# Editing a minibinder against a glutamate synthase domain protein

The binder covers a surface built mostly from loops, where tyrosines, a tryptophan and aliphatic side chains lie between an arginine-bearing helix and a patch of mixed charge. The target is a glutamate synthase alpha subunit C-terminal domain-containing protein from Pseudomonadota.

Target sequence: MNRLEIQVADHPLRECNQAIRTGIESGRPVTVTDTRSRHNLGIGLPAGAEVHFEGSVGYYCGGLNNGAHITISRNAGWAAGEAMASGEITINGYAGMSLGASMRGGLIHVKGDAGPRCGVSMKGGDIIVEGKIGYLSGFMAHAGRIIALGGAGEACADSLWGGEVWVAGPSNP

Starting binder, 69 residues: GLDKEALVNAQDDEKIKEALQITFDVVEIAFDNGVKLDDDDIYDMFLRALTDELGSEEKARKVLNEYEN

Predicted structure:
């Protein structure tokens, strides 16, 4: 497989996101390196895209995902996968606050912990966290599932209108 | 819809301003990618970002509504 490599470094993010789009349009899987926890990488990616982020990413990685298969080798900041419609995001490290906020479908899989407000206002899809989810996860969710294998913080599933929150290990009300 | 530039420019708190700027930039990138966002979608994105910073959805809505046309 001949992957396209795109280095973020200090390059303008608009150029980085354009390069990712160009690689996807050519039908090649994309590897994004030297990510430096920069925000807004991988926004609005389409079905058929395969993008691997080698490093940690900041806010919004995989936001508005519309069918792409996204992997992140380390950590993600806040709002990863916010408003995802379909596709898959795998985070091998931890995720920050508001993971999958307003998600409508697809799968977000975190190998580490997720922060507070995981799945807030979720409308569908699945979030699987192998570690702990933080305070107020599932708040105002309407549909979908959050599965946490390592416990939960306080007030998870507060104001749940629909969907499910499943927790193993220690949790607070 | 939301006057996003006025909202961002009016904020004195650096953390709040940064979070809203990040959200503003996401909307711009989404449009570049052909993602359709209506006024409610955009409002909800800014609401989520501002709520995370203020700790209160009620407070966040009060702020946003000052900039809604």

The binder's second helix lays Ile22, Val26 and Ile29 across a patch that includes target Asn40, Ile43 and Tyr60. Its third helix pairs Arg48 and Asp52 with target Glu82 and Arg117. All structures and outcomes here come from computation, with no experimental measurement.

## T23I + A30V + E53N + E57Q

This variant scores below the starting design. Binder Ile23 and Val30 now rest against target Tyr60 and Leu64, but their neighbours give up contacts: binder Ile22 with target Tyr60, Asn33 with the target's Ile43 backbone, and Val35 with target Gly44. The added bulk may displace the helix.

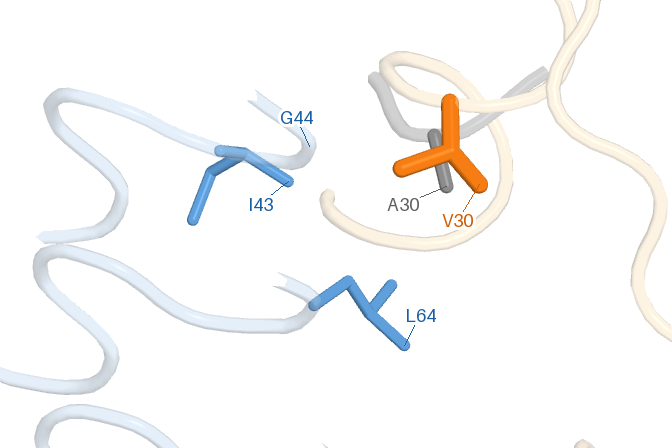
A30V beside target Ile43, Gly44 and Leu64, with the old side chain gray, the new one orange and target residues blue. Throughout, dashed lines are the polar contacts of just the one model drawn; the text follows the consensus of the predictions, so the two can differ.

## A30P + V35A + E57A

These edits bring a large predicted loss. The binder cannot be placed reliably, so no new contacts can be read. Proline probably disrupts the second helix, and alanine shortens binder Val35, which lay against target Gly44.

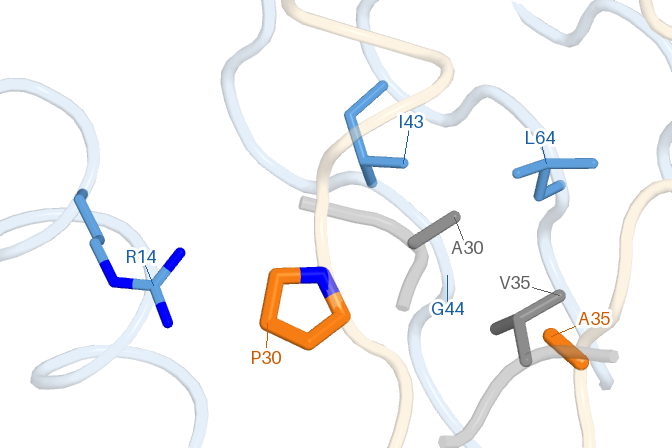
V35A and A30P near target Ile43, Gly44 and Leu64.

## A19M + V26T

The pair is predicted to boost binding and becomes the best design so far. Binder Ala19 had no lasting partner, whereas the longer, flexible methionine reaches the rings of target Tyr59 and Trp78. Binder Thr26, similar in shape to valine, keeps the packing against target Ile43 and Tyr60 and adds a hydrogen bond to Asn40. Either edit could account for the gain.

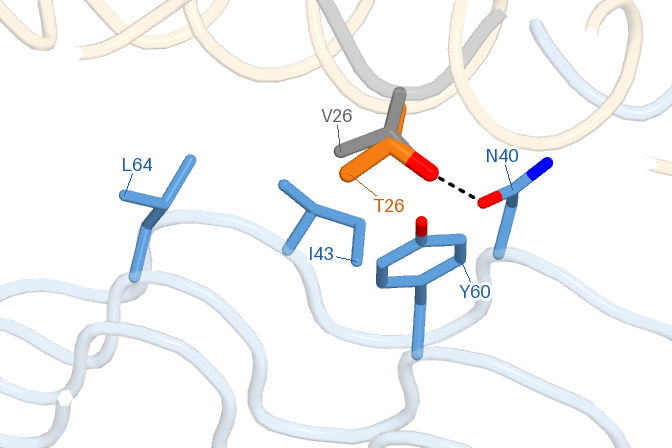
V26T among target Asn40, Ile43, Tyr60 and Leu64.

## E28Y + D52F + E53D

The modelled interface deteriorates relative to the best design so far. Binder Phe52 still touches target Trp78 and Met97, but cannot reproduce aspartate's hydrogen bond to Ser98 or salt bridge with Arg117. Binder Tyr28 likewise forfeits a salt bridge with target Arg14. Lost charge pairing is the likely cost.

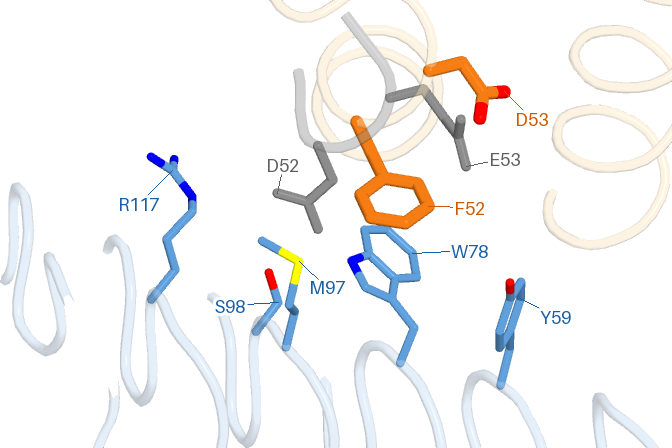
D52F and E53D near target Trp78, Met97, Ser98 and Arg117.

## A30V + A49K

This variant scores far below the best design so far and yields no dependable model of the complex. Binder Ala30 only grazed target Ile43 and Leu64, as binder Ala49 did target Tyr60. Such light contact may mean that only a small side chain fits.

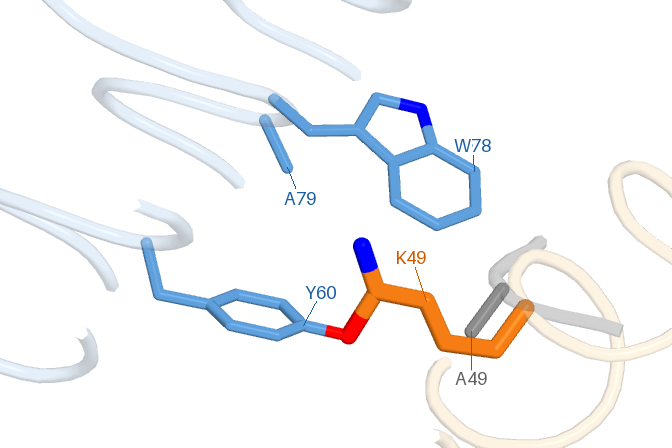
A49K beside target Tyr60, Trp78 and Ala79.

## E28Q + D32N

Turning these two acids into amides is predicted to diminish binding sharply. Binder Glu28 and Asp32, one helical turn apart, both formed salt bridges with target Arg14, and neither replacement holds it. Because the side chains hardly change size, the result points to a need for negative charge here.

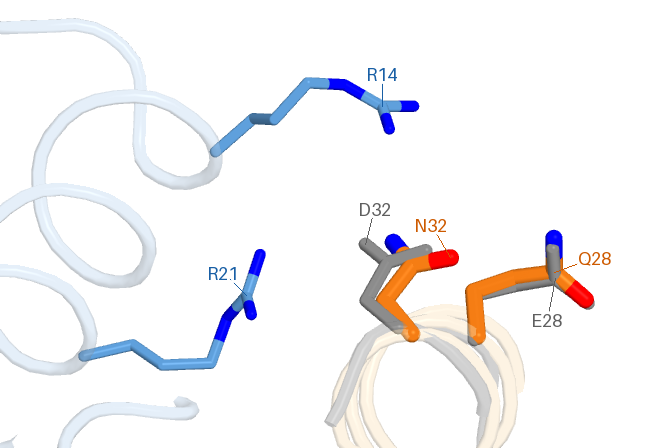
D32N and E28Q with target Arg14 and Arg21.

## I29T + N33F

The result is a predicted loss. Binder Phe33 spreads over target Asn17, Arg21, Ile43 and Gly44, but sacrifices asparagine's hydrogen bonds to Arg21 and the Ile43 backbone. The smaller Thr29 on the binder no longer reaches target Asn40. The ring's broad contact apparently fails to compensate.

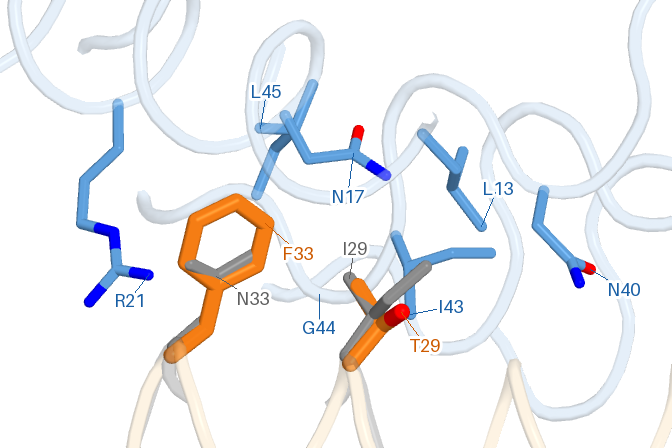
N33F and I29T near target Asn17, Arg21, Asn40, Ile43 and Gly44.

## E28W + I29L

This pair scores below the best design so far. Binder Leu29 retains isoleucine's partners and adds target Leu13, while binder Trp28 drops the salt bridge with target Arg14 and finds nothing in its place. The contacts make tryptophan the likelier cause.

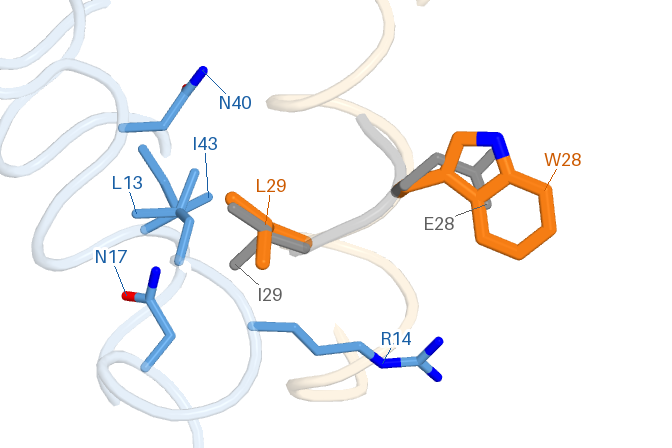
I29L and E28W beside target Leu13, Arg14, Asn17, Asn40 and Ile43.

## I22L + M45Q + E53N

The modelled interface deteriorates severely, leaving the binder's position uncertain. Binder Ile22 had nestled among target His39, Tyr59 and Tyr60, and binder Met45 against target Leu64. Altered branching at one site and added polarity at the other may both disturb packing.

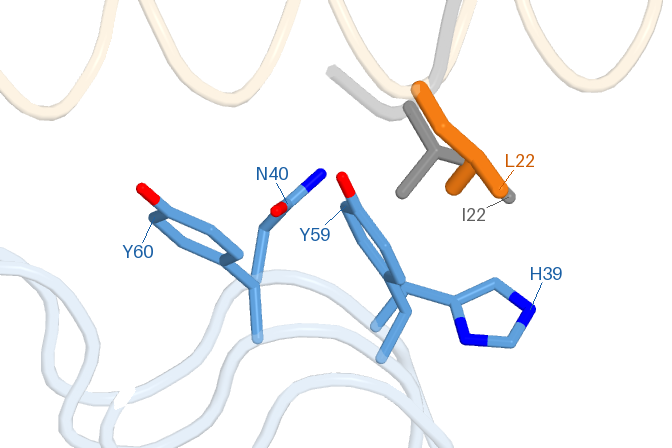
I22L among target His39, Asn40, Tyr59 and Tyr60.

## I22T + D25E

These edits are predicted to diminish binding. Binder Thr22 keeps isoleucine's partners, and binder Glu25 only brushes target Asn40, as aspartate did. Apart from binder Arg48 leaving target Ser98, the contacts explain little. Threonine may simply offer the aromatic rings less nonpolar surface.

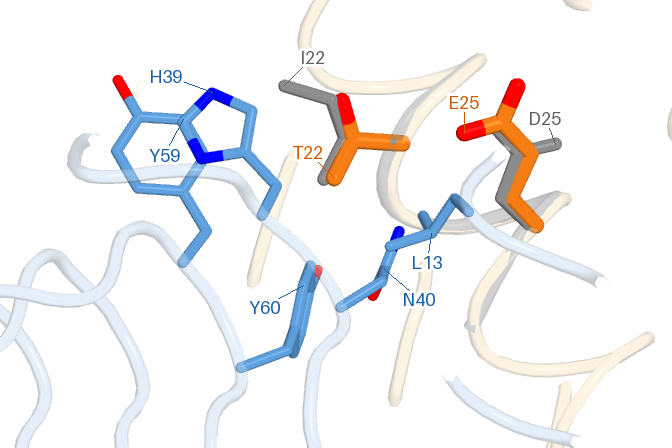
I22T and D25E near target His39, Asn40, Tyr59 and Tyr60.

## I22R + M45I + R48D

A large predicted loss follows, with no trustworthy placement of the binder. Its Arg48 had formed a salt bridge with target Glu82, which aspartate would be expected to repel. Binder Arg22 also brings a long, charged side chain into the space isoleucine filled.

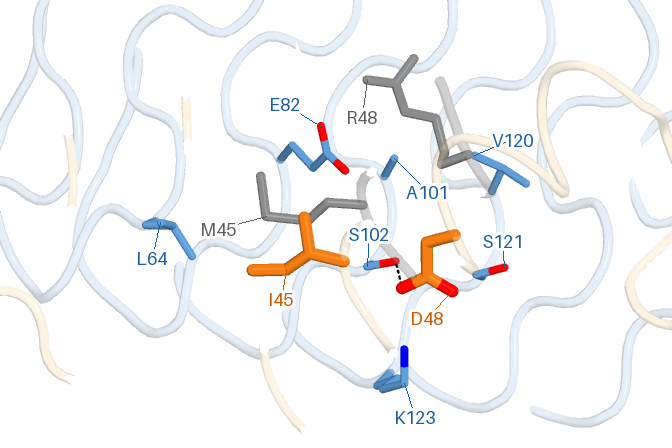
R48D and M45I near target Leu64, Glu82, Ala101 and Val120.

## D25E + I29L + A30G + N33A

The modelled interface improves, and all four edits are carried forward. Binder Leu29 again adds target Leu13. Binder Ala33 trades asparagine's hydrogen bonds for packing against target Gly44, and binder Val35 gains target Leu64. The binder's Glu25 and Gly30 make only glancing contact.

Smaller residues at binder positions 30 and 33 may let this end of the helix settle more snugly. I29L and D25E each appeared earlier in a losing variant, a reminder that a combined result cannot be assigned to every edit in it.

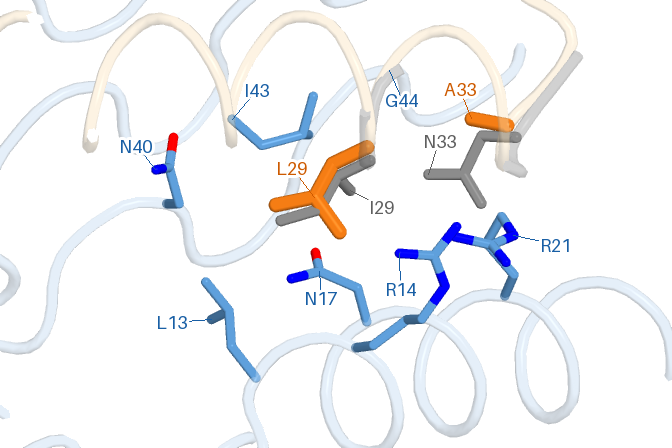
I29L and N33A with target Leu13, Asn17, Arg21, Ile43 and Gly44.

## T26A + L29K + G30V

This variant scores far below the new best design so far, and its bound arrangement is unresolved. Binder Ala26 lacks the hydroxyl that bonded to target Asn40, and binder Lys29 would put charge near target Leu13 and Ile43. Valine at binder position 30 once more accompanies a loss, consistent with crowding.

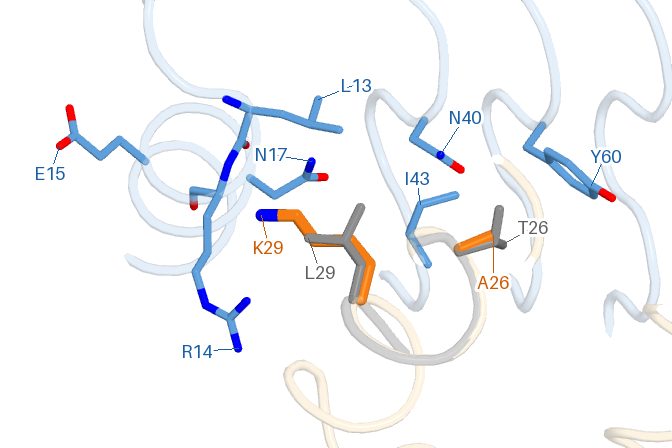
L29K and T26A, laid onto the earlier design's pose, near target Leu13, Asn17, Asn40, Ile43 and Tyr60.

## M45L + R48N + V63I

Together these give a predicted gain and are kept. Binder Asn48 gives up arginine's salt bridge with target Glu82 and hydrogen bond to Tyr60, but hydrogen-bonds to target Glu82, Ser98 and Arg117. A short, neutral amide both donates and accepts hydrogen bonds, which may suit this patch of mixed charge.

Binder Leu45 lies against target Glu82 where methionine met Leu64, and binder Thr51 gains target Arg117. Binder Ile63 has no persistent contact with the target. No edit's contribution is isolated.

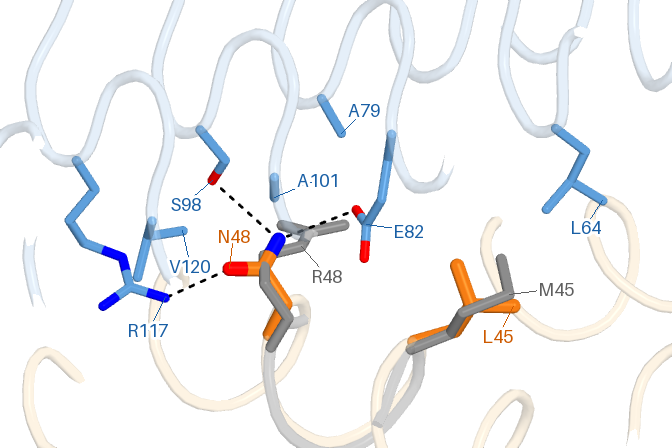
R48N and M45L among target Leu64, Glu82, Ser98 and Arg117.

## N9E + K15N + D32E

Predicted binding is essentially unchanged, and the edits are not retained. Binder positions 9 and 15 do not engage the target before or after. Binder Glu32 preserves the salt bridge with target Arg14, suggesting that charge matters more than length here.

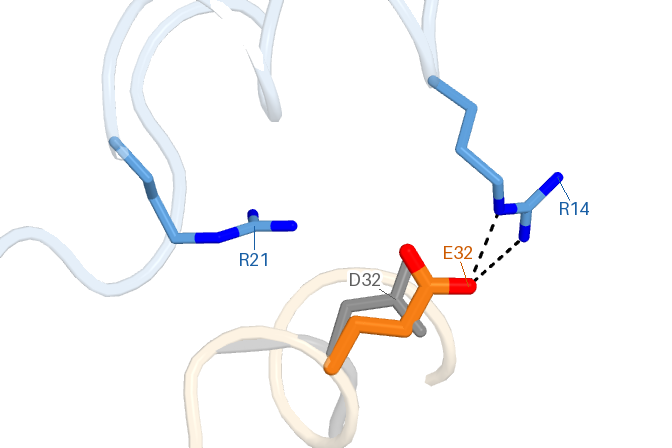
D32E beside target Arg14 and Arg21.

## I22A + D52E

The variant scores below the best design so far. Binder Ala22 keeps its backbone hydrogen bond to target Asn40 but falls short of His39. Binder Glu52 keeps the salt bridge with target Arg117, yet both it and binder Asn48 lose hydrogen bonds to target Ser98. The longer acid may fit this network poorly, although the lost packing could also be responsible.

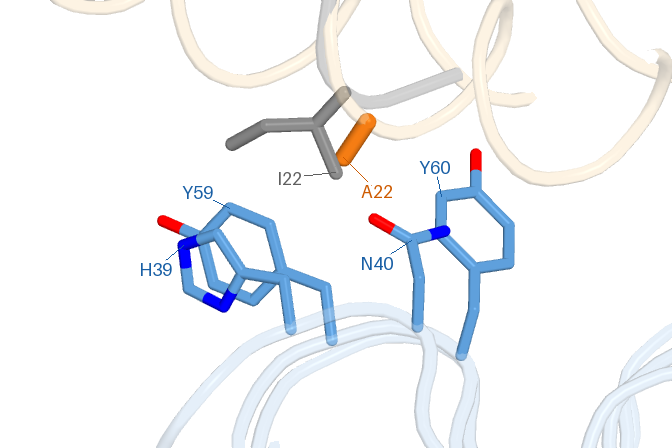
I22A among target His39, Asn40, Tyr59 and Tyr60.

## E25P + D32S + D44N + D52I

Removing these four acids is predicted to diminish binding greatly. Binder Ser32 releases target Arg14, and binder Ile52 retains only target Trp78, losing Met97, Ser98 and Arg117. Both contact helices thus lose a salt bridge, and proline may also distort the second helix. A new bridge from binder Asp41 to target Arg104 is evidently too little to offset this.

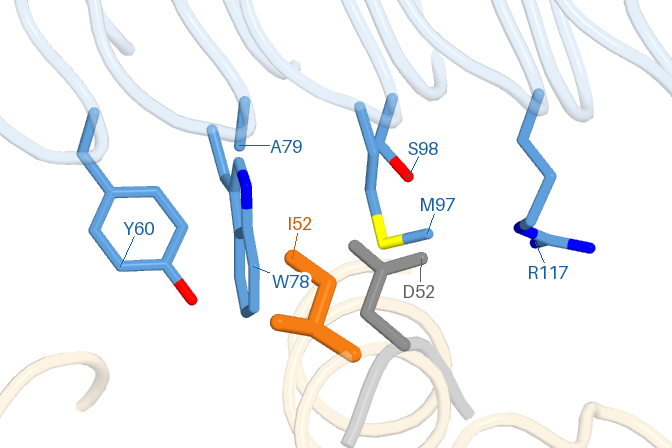
D52I near target Trp78, Met97, Ser98 and Arg117.

## E25D + A33V + A49L + D52H

The modelled interface deteriorates markedly. Binder His52 stays against target Trp78 and Met97 but loses the polar links to Ser98 and Arg117. Binder Leu49 meets target Trp78 while binder Met19 leaves both that ring and target Tyr60, suggesting competition for space. Contacts at binder positions 25 and 33 change little.

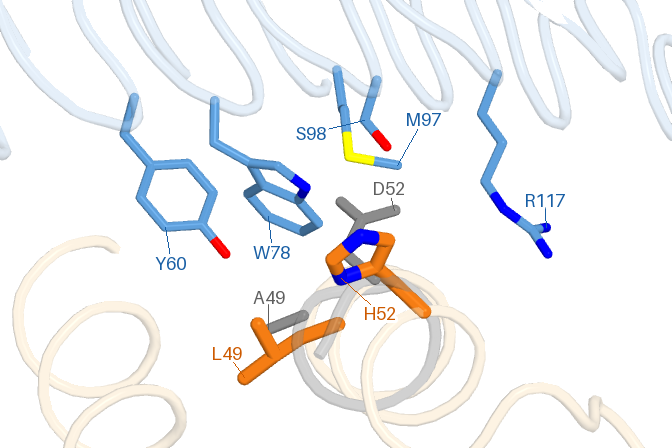
D52H and A49L beside target Tyr60, Trp78, Met97, Ser98 and Arg117.

## The final design and what the target wants

The best design overall combines A19M + D25E + V26T + I29L + A30G + N33A + M45L + R48N + V63I. It scores far above the start, and its interface is modelled with confidence.

Final sequence: GLDKEALVNAQDDEKIKEMLQITFETVELGFDAGVKLDDDDIYDLFLNALTDELGSEEKARKILNEYEN

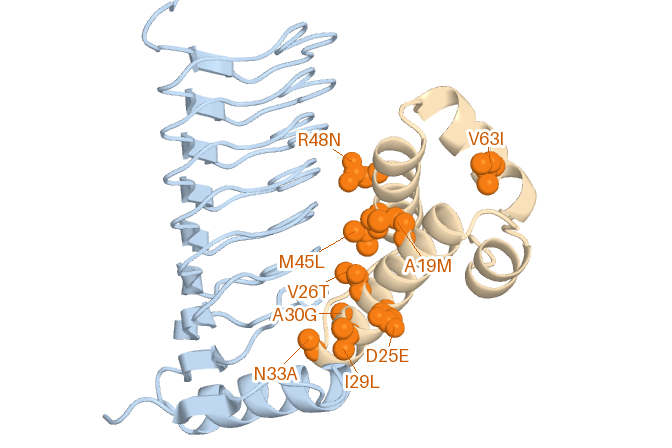
The final complex, with the target pale blue, the binder pale orange and side chains that differ from the start as orange spheres.

Since every variant combines edits, preferences at single positions remain inferences. Along the binder's second helix, the predictions favor well-fitted nonpolar side chains: Met19 and Ile22 against the target's aromatic cluster around Tyr59 and Tyr60, and Leu29 against target Ile43. Binder Thr23 and Thr26 supply hydrogen bonds to target Tyr60 and Asn40. Small residues are favored at binder positions 30, 33 and 49, while the binder's loop residues Val35 and Leu37 cover target Leu64.

At the flanks, the predictions favor matched polar groups. Target Arg14 calls for an acid of either length at binder position 32, probably supported by Glu28. The target's Glu82, Ser98 and Arg117 patch is best served by the binder's short Asn48 and Asp52, with Leu45 and Thr51 packing alongside. The predictions argue against removing these acids, replacing binder Ile22, putting proline in the second helix, or forcing bulk or positive charge into the closely packed centre.